# An antibody interface with a Bacillota DUF2185 domain-containing protein

Target sequence: MFGKKKVFEDLPNTMVLTTKEVIANKRGILFVSHDADDGMWQFHCGTDVDMEDAMMVALEEIIDFDPAITAIADLPLGWVAWREDITSPWKREEAN

Starting antibody Fv: VH: EVQLVQSGGGLVKPGGSLRLSCAASGIEIDLDLMSWVRQAPGKGLEWVSVIFIFASQYYADSVKGRFTISRDNSKNTLYLQMNSLRAEDTAVYYCARYGYRSRNRHSLDYWGQGTLVTVSS VL: DIQMTQSPSSLSASVGDRVTITCRASQSIRYYLNWYQQKPGKAPKLLIYAASNLQSGVPSRFSGSGSETEFTLTISSLHPDDFATYYCQQYNFNTPFTFGQGTKVEIK

Co-folded model of the target and the binder:
Amino acid sequence: MFGKKKVFEDLPNTMVLTTKEVIANKRGILFVSHDADDGMWQFHCGTDVDMEDAMMVALEEIIDFDPAITAIADLPLGWVAWREDITSPWKREEAN
Amino acid sequence: EVQLVQSGGGLVKPGGSLRLSCAASGIEIDLDLMSWVRQAPGKGLEWVSVIFIFASQYYADSVKGRFTISRDNSKNTLYLQMNSLRAEDTAVYYCARYGYRSRNRHSLDYWGQGTLVTVSS
Amino acid sequence: DIQMTQSPSSLSASVGDRVTITCRASQSIRYYLNWYQQKPGKAPKLLIYAASNLQSGVPSRFSGSGSETEFTLTISSLHPDDFATYYCQQYNFNTPFTFGQGTKVEIK
Repeated sequence: MFGKKKVFEDLPNTMVLTTKEVIANKRGILFVSHDADDGMWQFHCGTDVDMEDAMMVALEEIIDFDPAITAIADLPLGWVAWREDITSPWKREEAN
Repeated sequence: EVQLVQSGGGLVKPGGSLRLSCAASGIEIDLDLMSWVRQAPGKGLEWVSVIFIFASQYYADSVKGRFTISRDNSKNTLYLQMNSLRAEDTAVYYCARYGYRSRNRHSLDYWGQGTLVTVSS
Repeated sequence: DIQMTQSPSSLSASVGDRVTITCRASQSIRYYLNWYQQKPGKAPKLLIYAASNLQSGVPSRFSGSGSETEFTLTISSLHPDDFATYYCQQYNFNTPFTFGQGTKVEIK
């Protein structure tokens, strides 16, 4: 059985934010935002982004790192998605 | 103090090859985007290439397929391998860092001193 | 690719003059624009990041403004040290991160 494949509208070479905790600790991505003000994508483990912890990567790199984020590739501007752990389904809500 | 020290330039014939080096100190080059920018004599700046933290590489169309950006993290050194060189590749080549402090503050904030590459028969 | 067009290509000015340089993007880059200063034989130096933020150590006579497609670098009162070539560069998340063609500021 084949499911519908979602893709990001952003180009694969798009700069996006992640954190050292995601990259170094190999904790899954648990929180994603698609920011309304500039269209930035952020991928982190549910903690606040700190300047020292923030990292810029290519969108295709973070997808290769955690392919499960493709499930929320259609997340609208101004929305967030989160999950309790890497085996949980994504939940979505509009950010402030 | 952050320093980017470049080497490897020179005179080369069309069709030849050259490898540029950019040795970094005071920063870790695998924590930021690293870029090459060139400037032909009397001309403006032209972005050439960038390497991302997971080593994804992107190139200007004018050099794609001929140039390869790479790095050696153990030597903290950025490279640009230039193959099939053409007269229009004659330029001063700069390495530079896209340093990151927030999504609003990333820019080419540290530059190497520049290395001249001359492609002439 | 996003094309960046600077105007003017060059200008002549006197010490104390107010100088304005414009950079236009072929599509919206929001505020993701940097300004650089370059003197002959030297590497470029970052002046302004994110359209309007002054880099540390840059004199307050430099300022940047604009968003989307229209951006301006202003030098409120030109100093002898300000005769140089100025470049804008967009970094609107996608490569290539293109530069404007440059604006040369010369002594009148």

The site on the DUF2185 protein centres on hydrophobic strand residues, including M15, M55, M56 and V57. Around them lie a loop bearing N13 and T14, an acidic patch at D35, D37 and D38, and the helical residues I23, E60 and E61.

Every structure and effect described here is a computed prediction rather than a measurement. Each trial modifies the best design so far, called the parent. Numbering is sequential along each chain, and residues without a heavy-chain or light-chain label belong to the target.

## The central strands and acidic patch

Trial 1 combines heavy-chain F52Y+F54I+Y100M with light-chain Y31K. The original phenylalanines cover M15, I23, V57, A58 and E61, while the tyrosines meet L17, A54, M56 and D38. The variant's predicted affinity comes out far behind the parent's. No reliable binding arrangement emerges, so contacts cannot explain the loss.

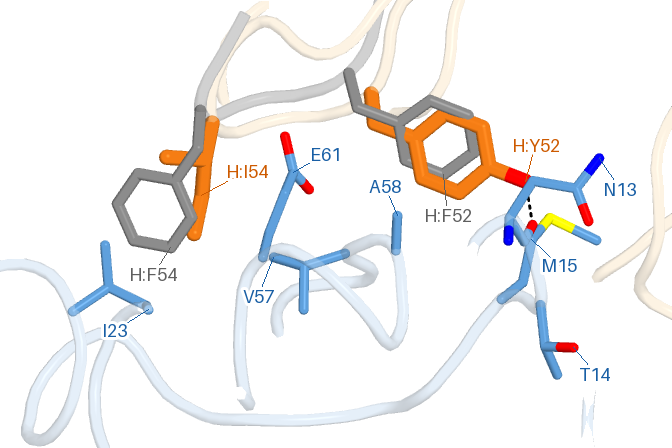
Heavy-chain F52Y+F54I near M15, I23, V57 and E61, with old side chains gray, new ones orange and target residues blue. Dashes in these pictures mark polar contacts in a single prediction; the description keeps to bonds found in a majority of the models.

Trial 2 makes heavy-chain I53V+Y98W+N104K+R105F. The isoleucine, in CDR-H2, lies against M55, M56 and V57, and the CDR-H3 residues have no steady partners. Against the target, the variant is predicted to perform far better, and it becomes the parent. The lysine forms salt bridges with D35, D37 and D38 and rests against L17 and M40. Tryptophan reaches M56, valine keeps M55 and V57, and phenylalanine makes no lasting contact. Charge complementarity is a plausible explanation, although no replacement is isolated.

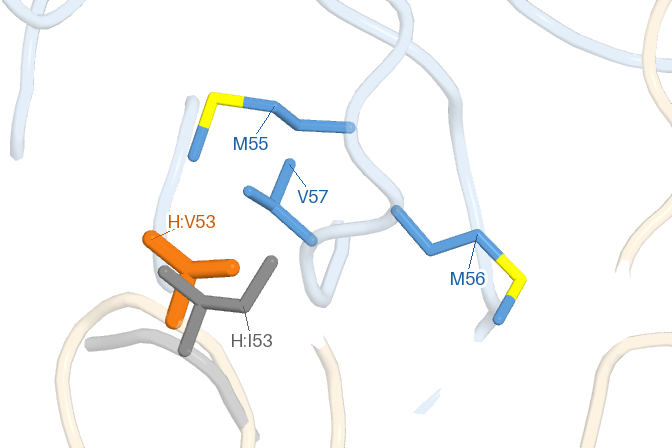
Heavy-chain I53V beside M55, M56 and V57.

Trial 3 pairs heavy-chain L31D with light-chain Y32N. The leucine grazes K20 and M55, while the tyrosine contacts M15 and M40 and hydrogen-bonds to D38. The modelled grip is looser than before. Asparagine bonds to the D38 backbone but misses both methionines, and aspartate only brushes K20. Lost hydrophobic contact may be responsible.

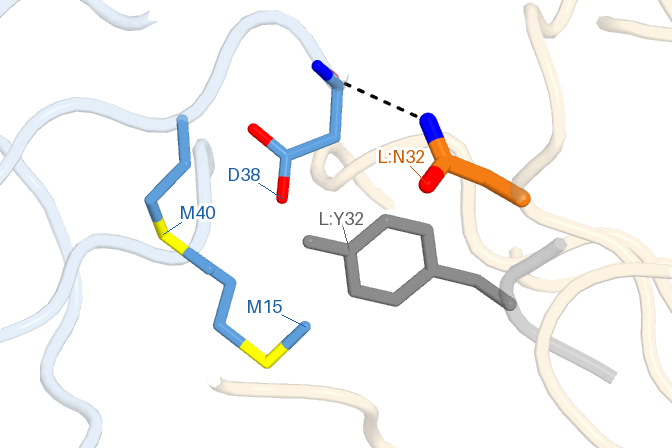
Light-chain Y32N beside M15, D38 and M40.

Trial 4 makes heavy-chain L31F+A55L+Y58L+K104P. In the parent, the leucine skims K20 and M55, the alanine backbone bonds to E61, the tyrosine meets N13, A58 and E60, and the lysine engages the acidic patch. Predicted affinity falls far behind. Phenylalanine settles against K20, A24 and M55, but proline forms no salt bridges, and the new leucines give up bonds to E60 and E61. These polar losses probably outweigh the added packing.

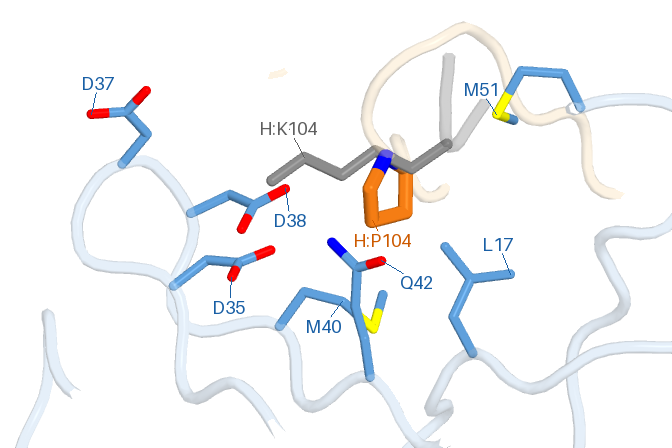
Heavy-chain K104P near D35, D37, D38 and M40.

## The surface around M15

Trial 5 joins heavy-chain F52V+Y58W to light-chain R30M+N94S. The aromatic pair spans N13, V57, A58 and E60, the arginine bonds to the D38 backbone, and the asparagine bonds to N13 and T14. The variant is predicted to perform far worse than the parent. Valine shifts to M15 and E61, tryptophan touches E60 without bonding, methionine merely rests on D38, and serine keeps only T14. Lost hydrogen bonds and altered strand packing may both contribute.

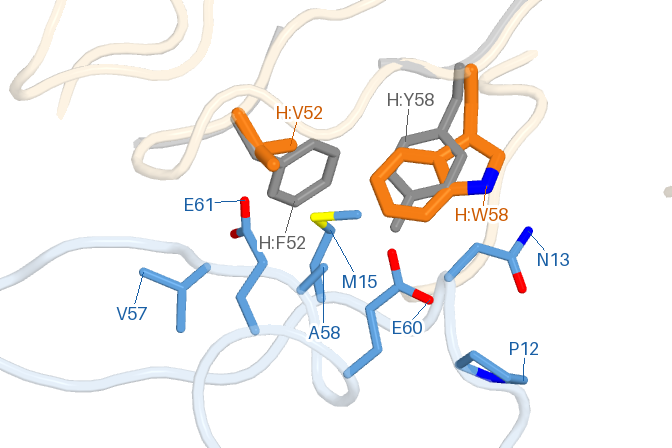
Heavy-chain F52V+Y58W among N13, M15, V57, A58 and E60.

Trial 6 combines heavy-chain F54L+W98F with light-chain F93G+N94G. The heavy-chain residues touch I23, V57, E61, F65 and M56. In CDR-L3, the phenylalanine covers T14, M15, D38, G39 and M40, and the asparagine bonds to N13 and T14. The computed grip is far looser. Leucine keeps much of its site and the new phenylalanine meets M15. The glycines retain little beyond a backbone bond to M15, so a stripped, more flexible CDR-L3 is a likely cause.

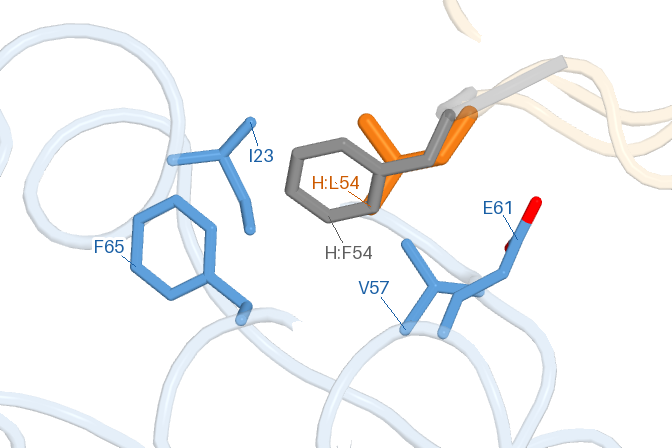
Heavy-chain F54L beside I23, V57, E61 and F65.

Trial 7 makes heavy-chain L33Y+R103M, where the leucine touches M56 and the arginine grazes M51. Predicted affinity trails the parent's. Tyrosine adds M15 and methionine meets V49, D50 and M51, while heavy-chain W98 leaves M56. These contacts do not clearly explain the decline.

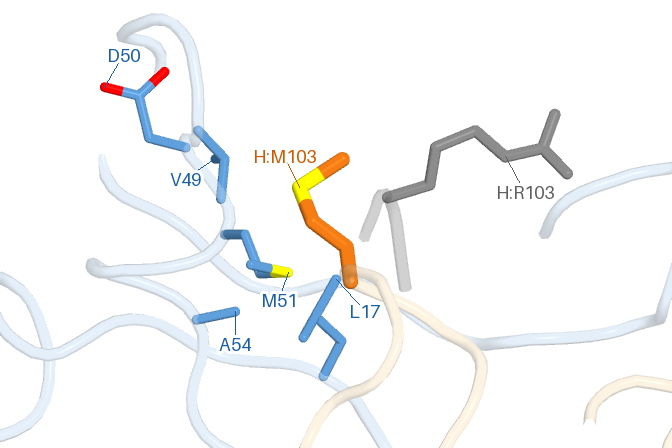
Heavy-chain R103M near V49, D50 and M51.

## The helical edge and the N13 loop

Trial 8 pairs heavy-chain F54L with light-chain Y31I. The phenylalanine sits among I23, V57, E61 and F65, and the tyrosine has no steady partner. The variant is predicted to perform on par with the parent, which is retained. Leucine loses V57 but keeps the rest, including the backbone bond to E61, and isoleucine stays unengaged. The ring at heavy-chain position 54 appears dispensable.

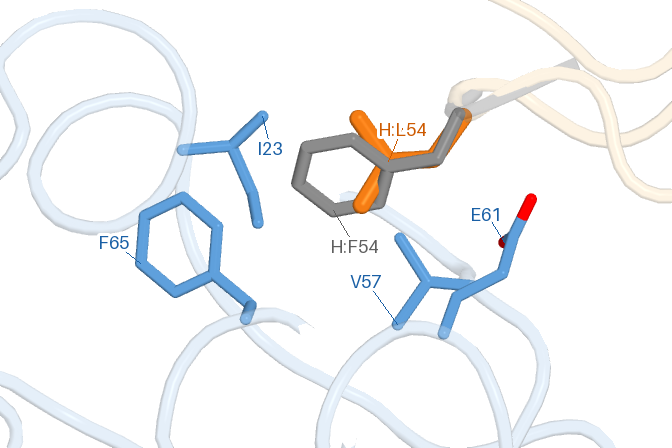
Heavy-chain F54L among I23, V57, E61 and F65.

Trial 9 combines heavy-chain L31D with light-chain N94G. The leucine lightly touches K20 and M55, and the asparagine bonds to N13 and T14. The modelled grip loosens. Both new residues make only glancing contact, and the missing hydrogen bonds offer the simplest explanation.

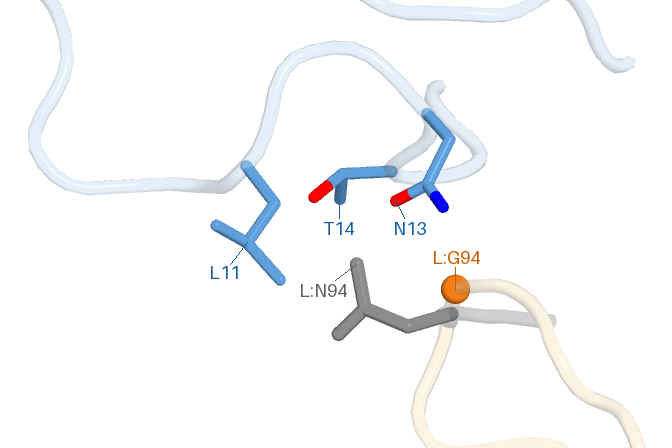
Light-chain N94G beside L11, N13 and T14.

Trial 10 joins heavy-chain F52W to light-chain N94S. The phenylalanine lies over V57 and A58, and the asparagine holds N13 and T14. Computed affinity comes out behind. Tryptophan additionally reaches M15, M56 and E61, but heavy-chain Y58 leaves A58 and serine lacks the N13 bond. Crowding or the lost bond could outweigh the broader contact.

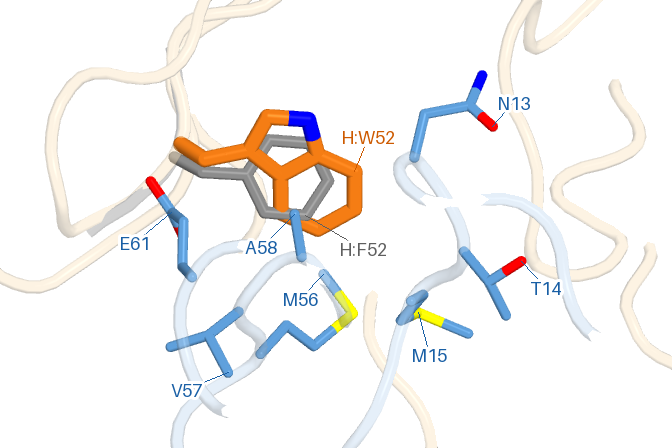
Heavy-chain F52W among M15, M56, V57, A58 and E61.

Trial 11 combines heavy-chain W98F with light-chain Y31N+N94G+T95P. The tryptophan touches M56, the tyrosine is unengaged, and the asparagine and threonine bond to the N13 loop. Predicted performance is worse than the parent's. Phenylalanine meets M15, and proline rests on N13 with a backbone bond, while glycine loses the bonds to N13 and T14. That loss is again a plausible contributor.

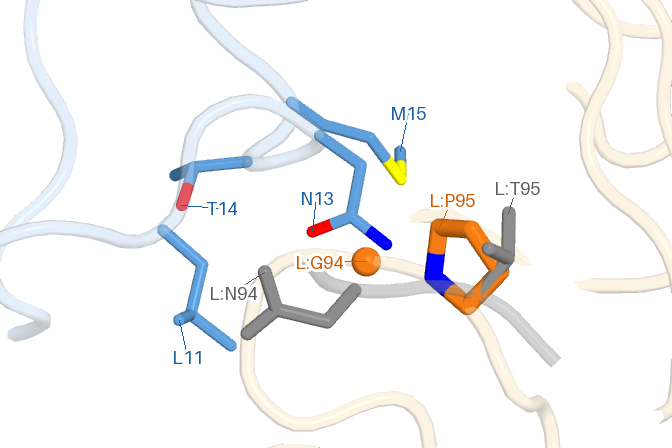
Light-chain N94G+T95P beside N13, T14 and M15.

Trial 12 pairs heavy-chain S56T with light-chain Y32L. The serine bonds to E61, and the tyrosine engages M15, D38 and M40. The expected grip is looser than before. Threonine preserves the E61 interactions, whereas leucine scarcely reaches D38. This points toward the light-chain replacement, although heavy-chain A55 also loses its E61 bond.

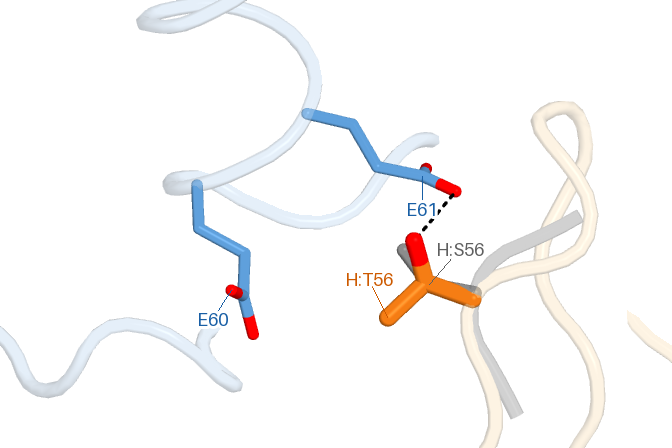
Heavy-chain S56T beside E60 and E61.

Trial 13 joins heavy-chain F54L to light-chain T95P. The phenylalanine contacts I23, V57, E61 and F65, and the threonine bonds to N13. Predicted affinity comes out ahead, and the variant becomes the parent. Leucine keeps the helical contacts, proline lies against N13, and heavy-chain F52 and light-chain F97 gain M15. Since the same leucine accompanies an even result in trial 8, proline may supply the benefit, perhaps by stiffening CDR-L3 while the neighbouring asparagine keeps its bonds.

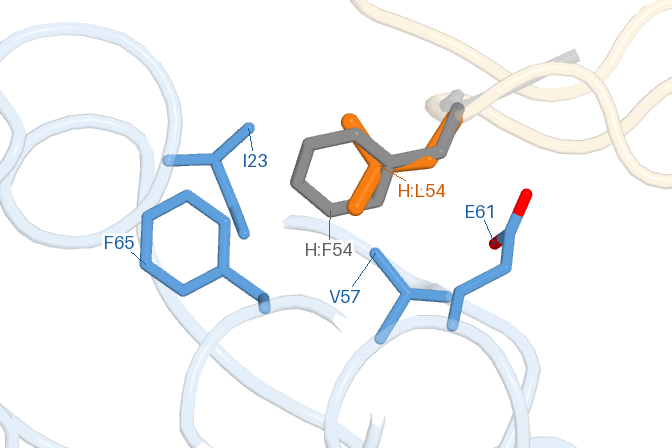
Heavy-chain F54L facing I23, V57, E61 and F65.

## The D38 loop and neighbouring strands

Trial 14 combines heavy-chain K104R+H106S with light-chain P95T+F97W. The lysine engages the acidic patch and M40, while the others touch M56, N13 and M15, respectively. The variant is predicted to perform far worse. Arginine preserves the salt bridges but loses M40, serine only skims M56, threonine bonds to N13, and tryptophan retains M15. Charge pairing alone seems insufficient when nearby packing and loop shape change.

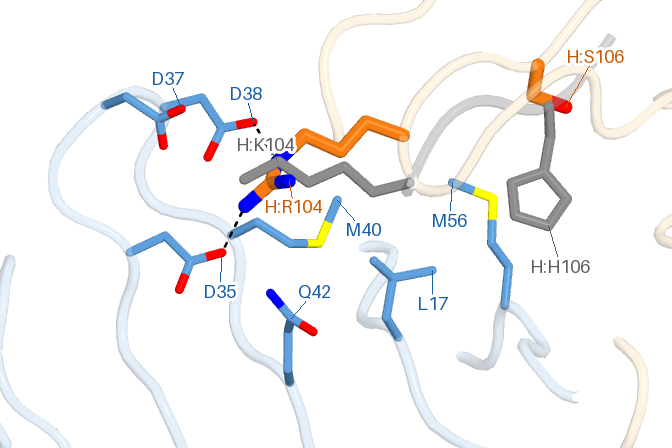
Heavy-chain K104R+H106S near D35, D37, D38, M40 and M56.

Trial 15 pairs heavy-chain V53S with light-chain N94G. The valine contacts M55 and V57, and the asparagine bonds to N13 and T14. The modelled grip is looser than the parent's. Serine trades V57 for hydrogen bonds to the M56 backbone, and glycine only brushes N13 and M15. The new bonds apparently fail to repay these losses.

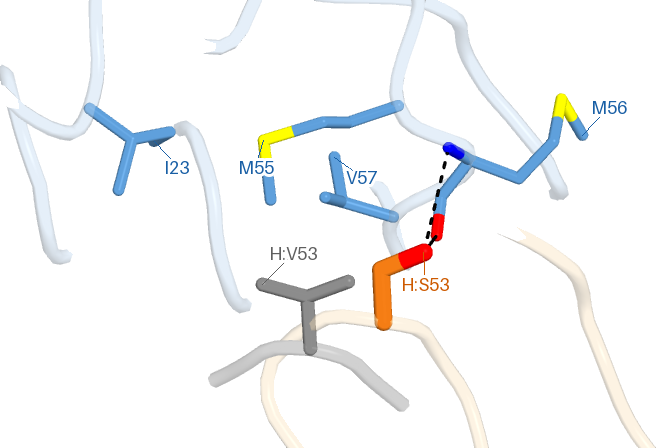
Heavy-chain V53S beside M55, M56 and V57.

Trial 16 makes light-chain R30F+Y32N in CDR-L1, where both original residues touch and hydrogen-bond to D38. Predicted affinity falls behind. Phenylalanine spreads over D37, D38 and G39, and asparagine hardly reaches D38. Nonpolar contact seems a poor substitute for hydrogen bonding at this acidic loop.

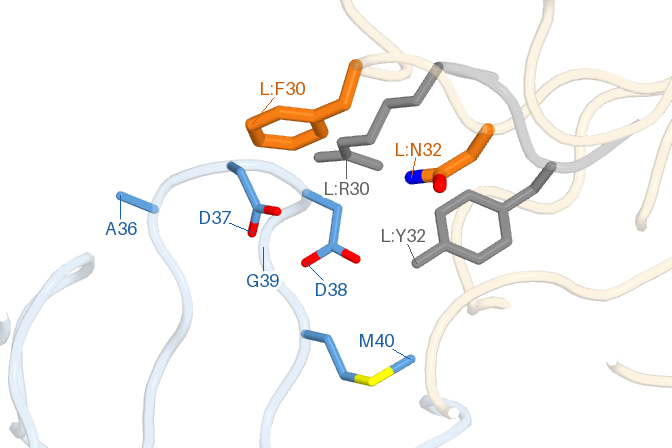
Light-chain R30F+Y32N near D37, D38, G39 and M40.

Trial 17 makes light-chain R30M+Y32N, replacing the same partners of D38. Against the target, the variant is expected to perform worse. Methionine touches D38 and asparagine bonds to its backbone, but heavy-chain K104 loses its D38 salt bridge and M40 contact. CDR-L1 may help organize this shared patch.

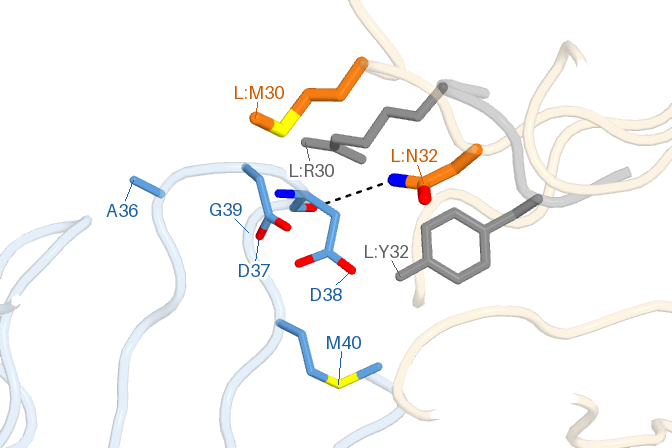
Light-chain R30M+Y32N near D37, D38, G39 and M40.

## The interface as a whole

The best design comes from trial 13 and carries heavy-chain I53V+F54L+Y98W+N104K+R105F with light-chain T95P. Its interface is confidently modelled, and its predicted binding is far better than that of the starting Fv.

Final sequence: VH: EVQLVQSGGGLVKPGGSLRLSCAASGIEIDLDLMSWVRQAPGKGLEWVSVIFVLASQYYADSVKGRFTISRDNSKNTLYLQMNSLRAEDTAVYYCARWGYRSRKFHSLDYWGQGTLVTVSS VL: DIQMTQSPSSLSASVGDRVTITCRASQSIRYYLNWYQQKPGKAPKLLIYAASNLQSGVPSRFSGSGSETEFTLTISSLHPDDFATYYCQQYNFNPPFTFGQGTKVEIK

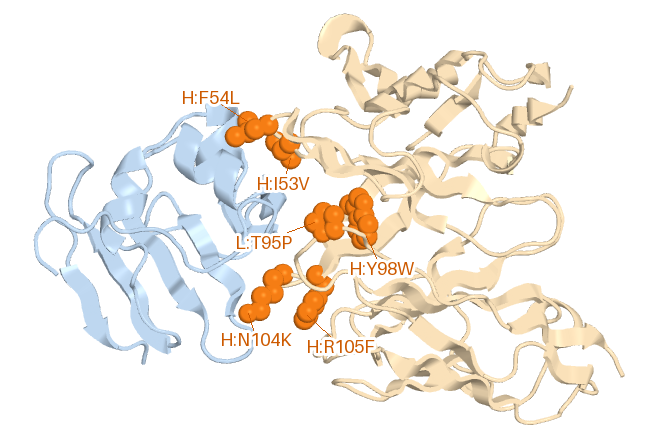
The final complex, with the target pale blue, the binder pale orange and side chains that differ from the start as orange spheres.

The predictions favor a hydrophobic centre bordered by well-placed polar groups. At the acidic patch, they favor lysine at heavy-chain position 104, supported by the hydrogen-bond donors light-chain R30 and Y32. The central strands suit the nonpolar heavy-chain F52 and V53. The helical edge accepts leucine or phenylalanine at heavy-chain position 54, with the hydroxyls of heavy-chain S56 and Y58 bonding to E61 and E60. From N13 to M15, the preferred partners are light-chain F93, N94 and P95, which supply a ring, an amide and a rigid backbone.

Because the replacements come in groups, these individual preferences remain inferences. The predictions disfavor variants that shorten light-chain Y32 or N94, put glycine into CDR-L3, or give up salt bridges and hydrogen bonds for extra bulk.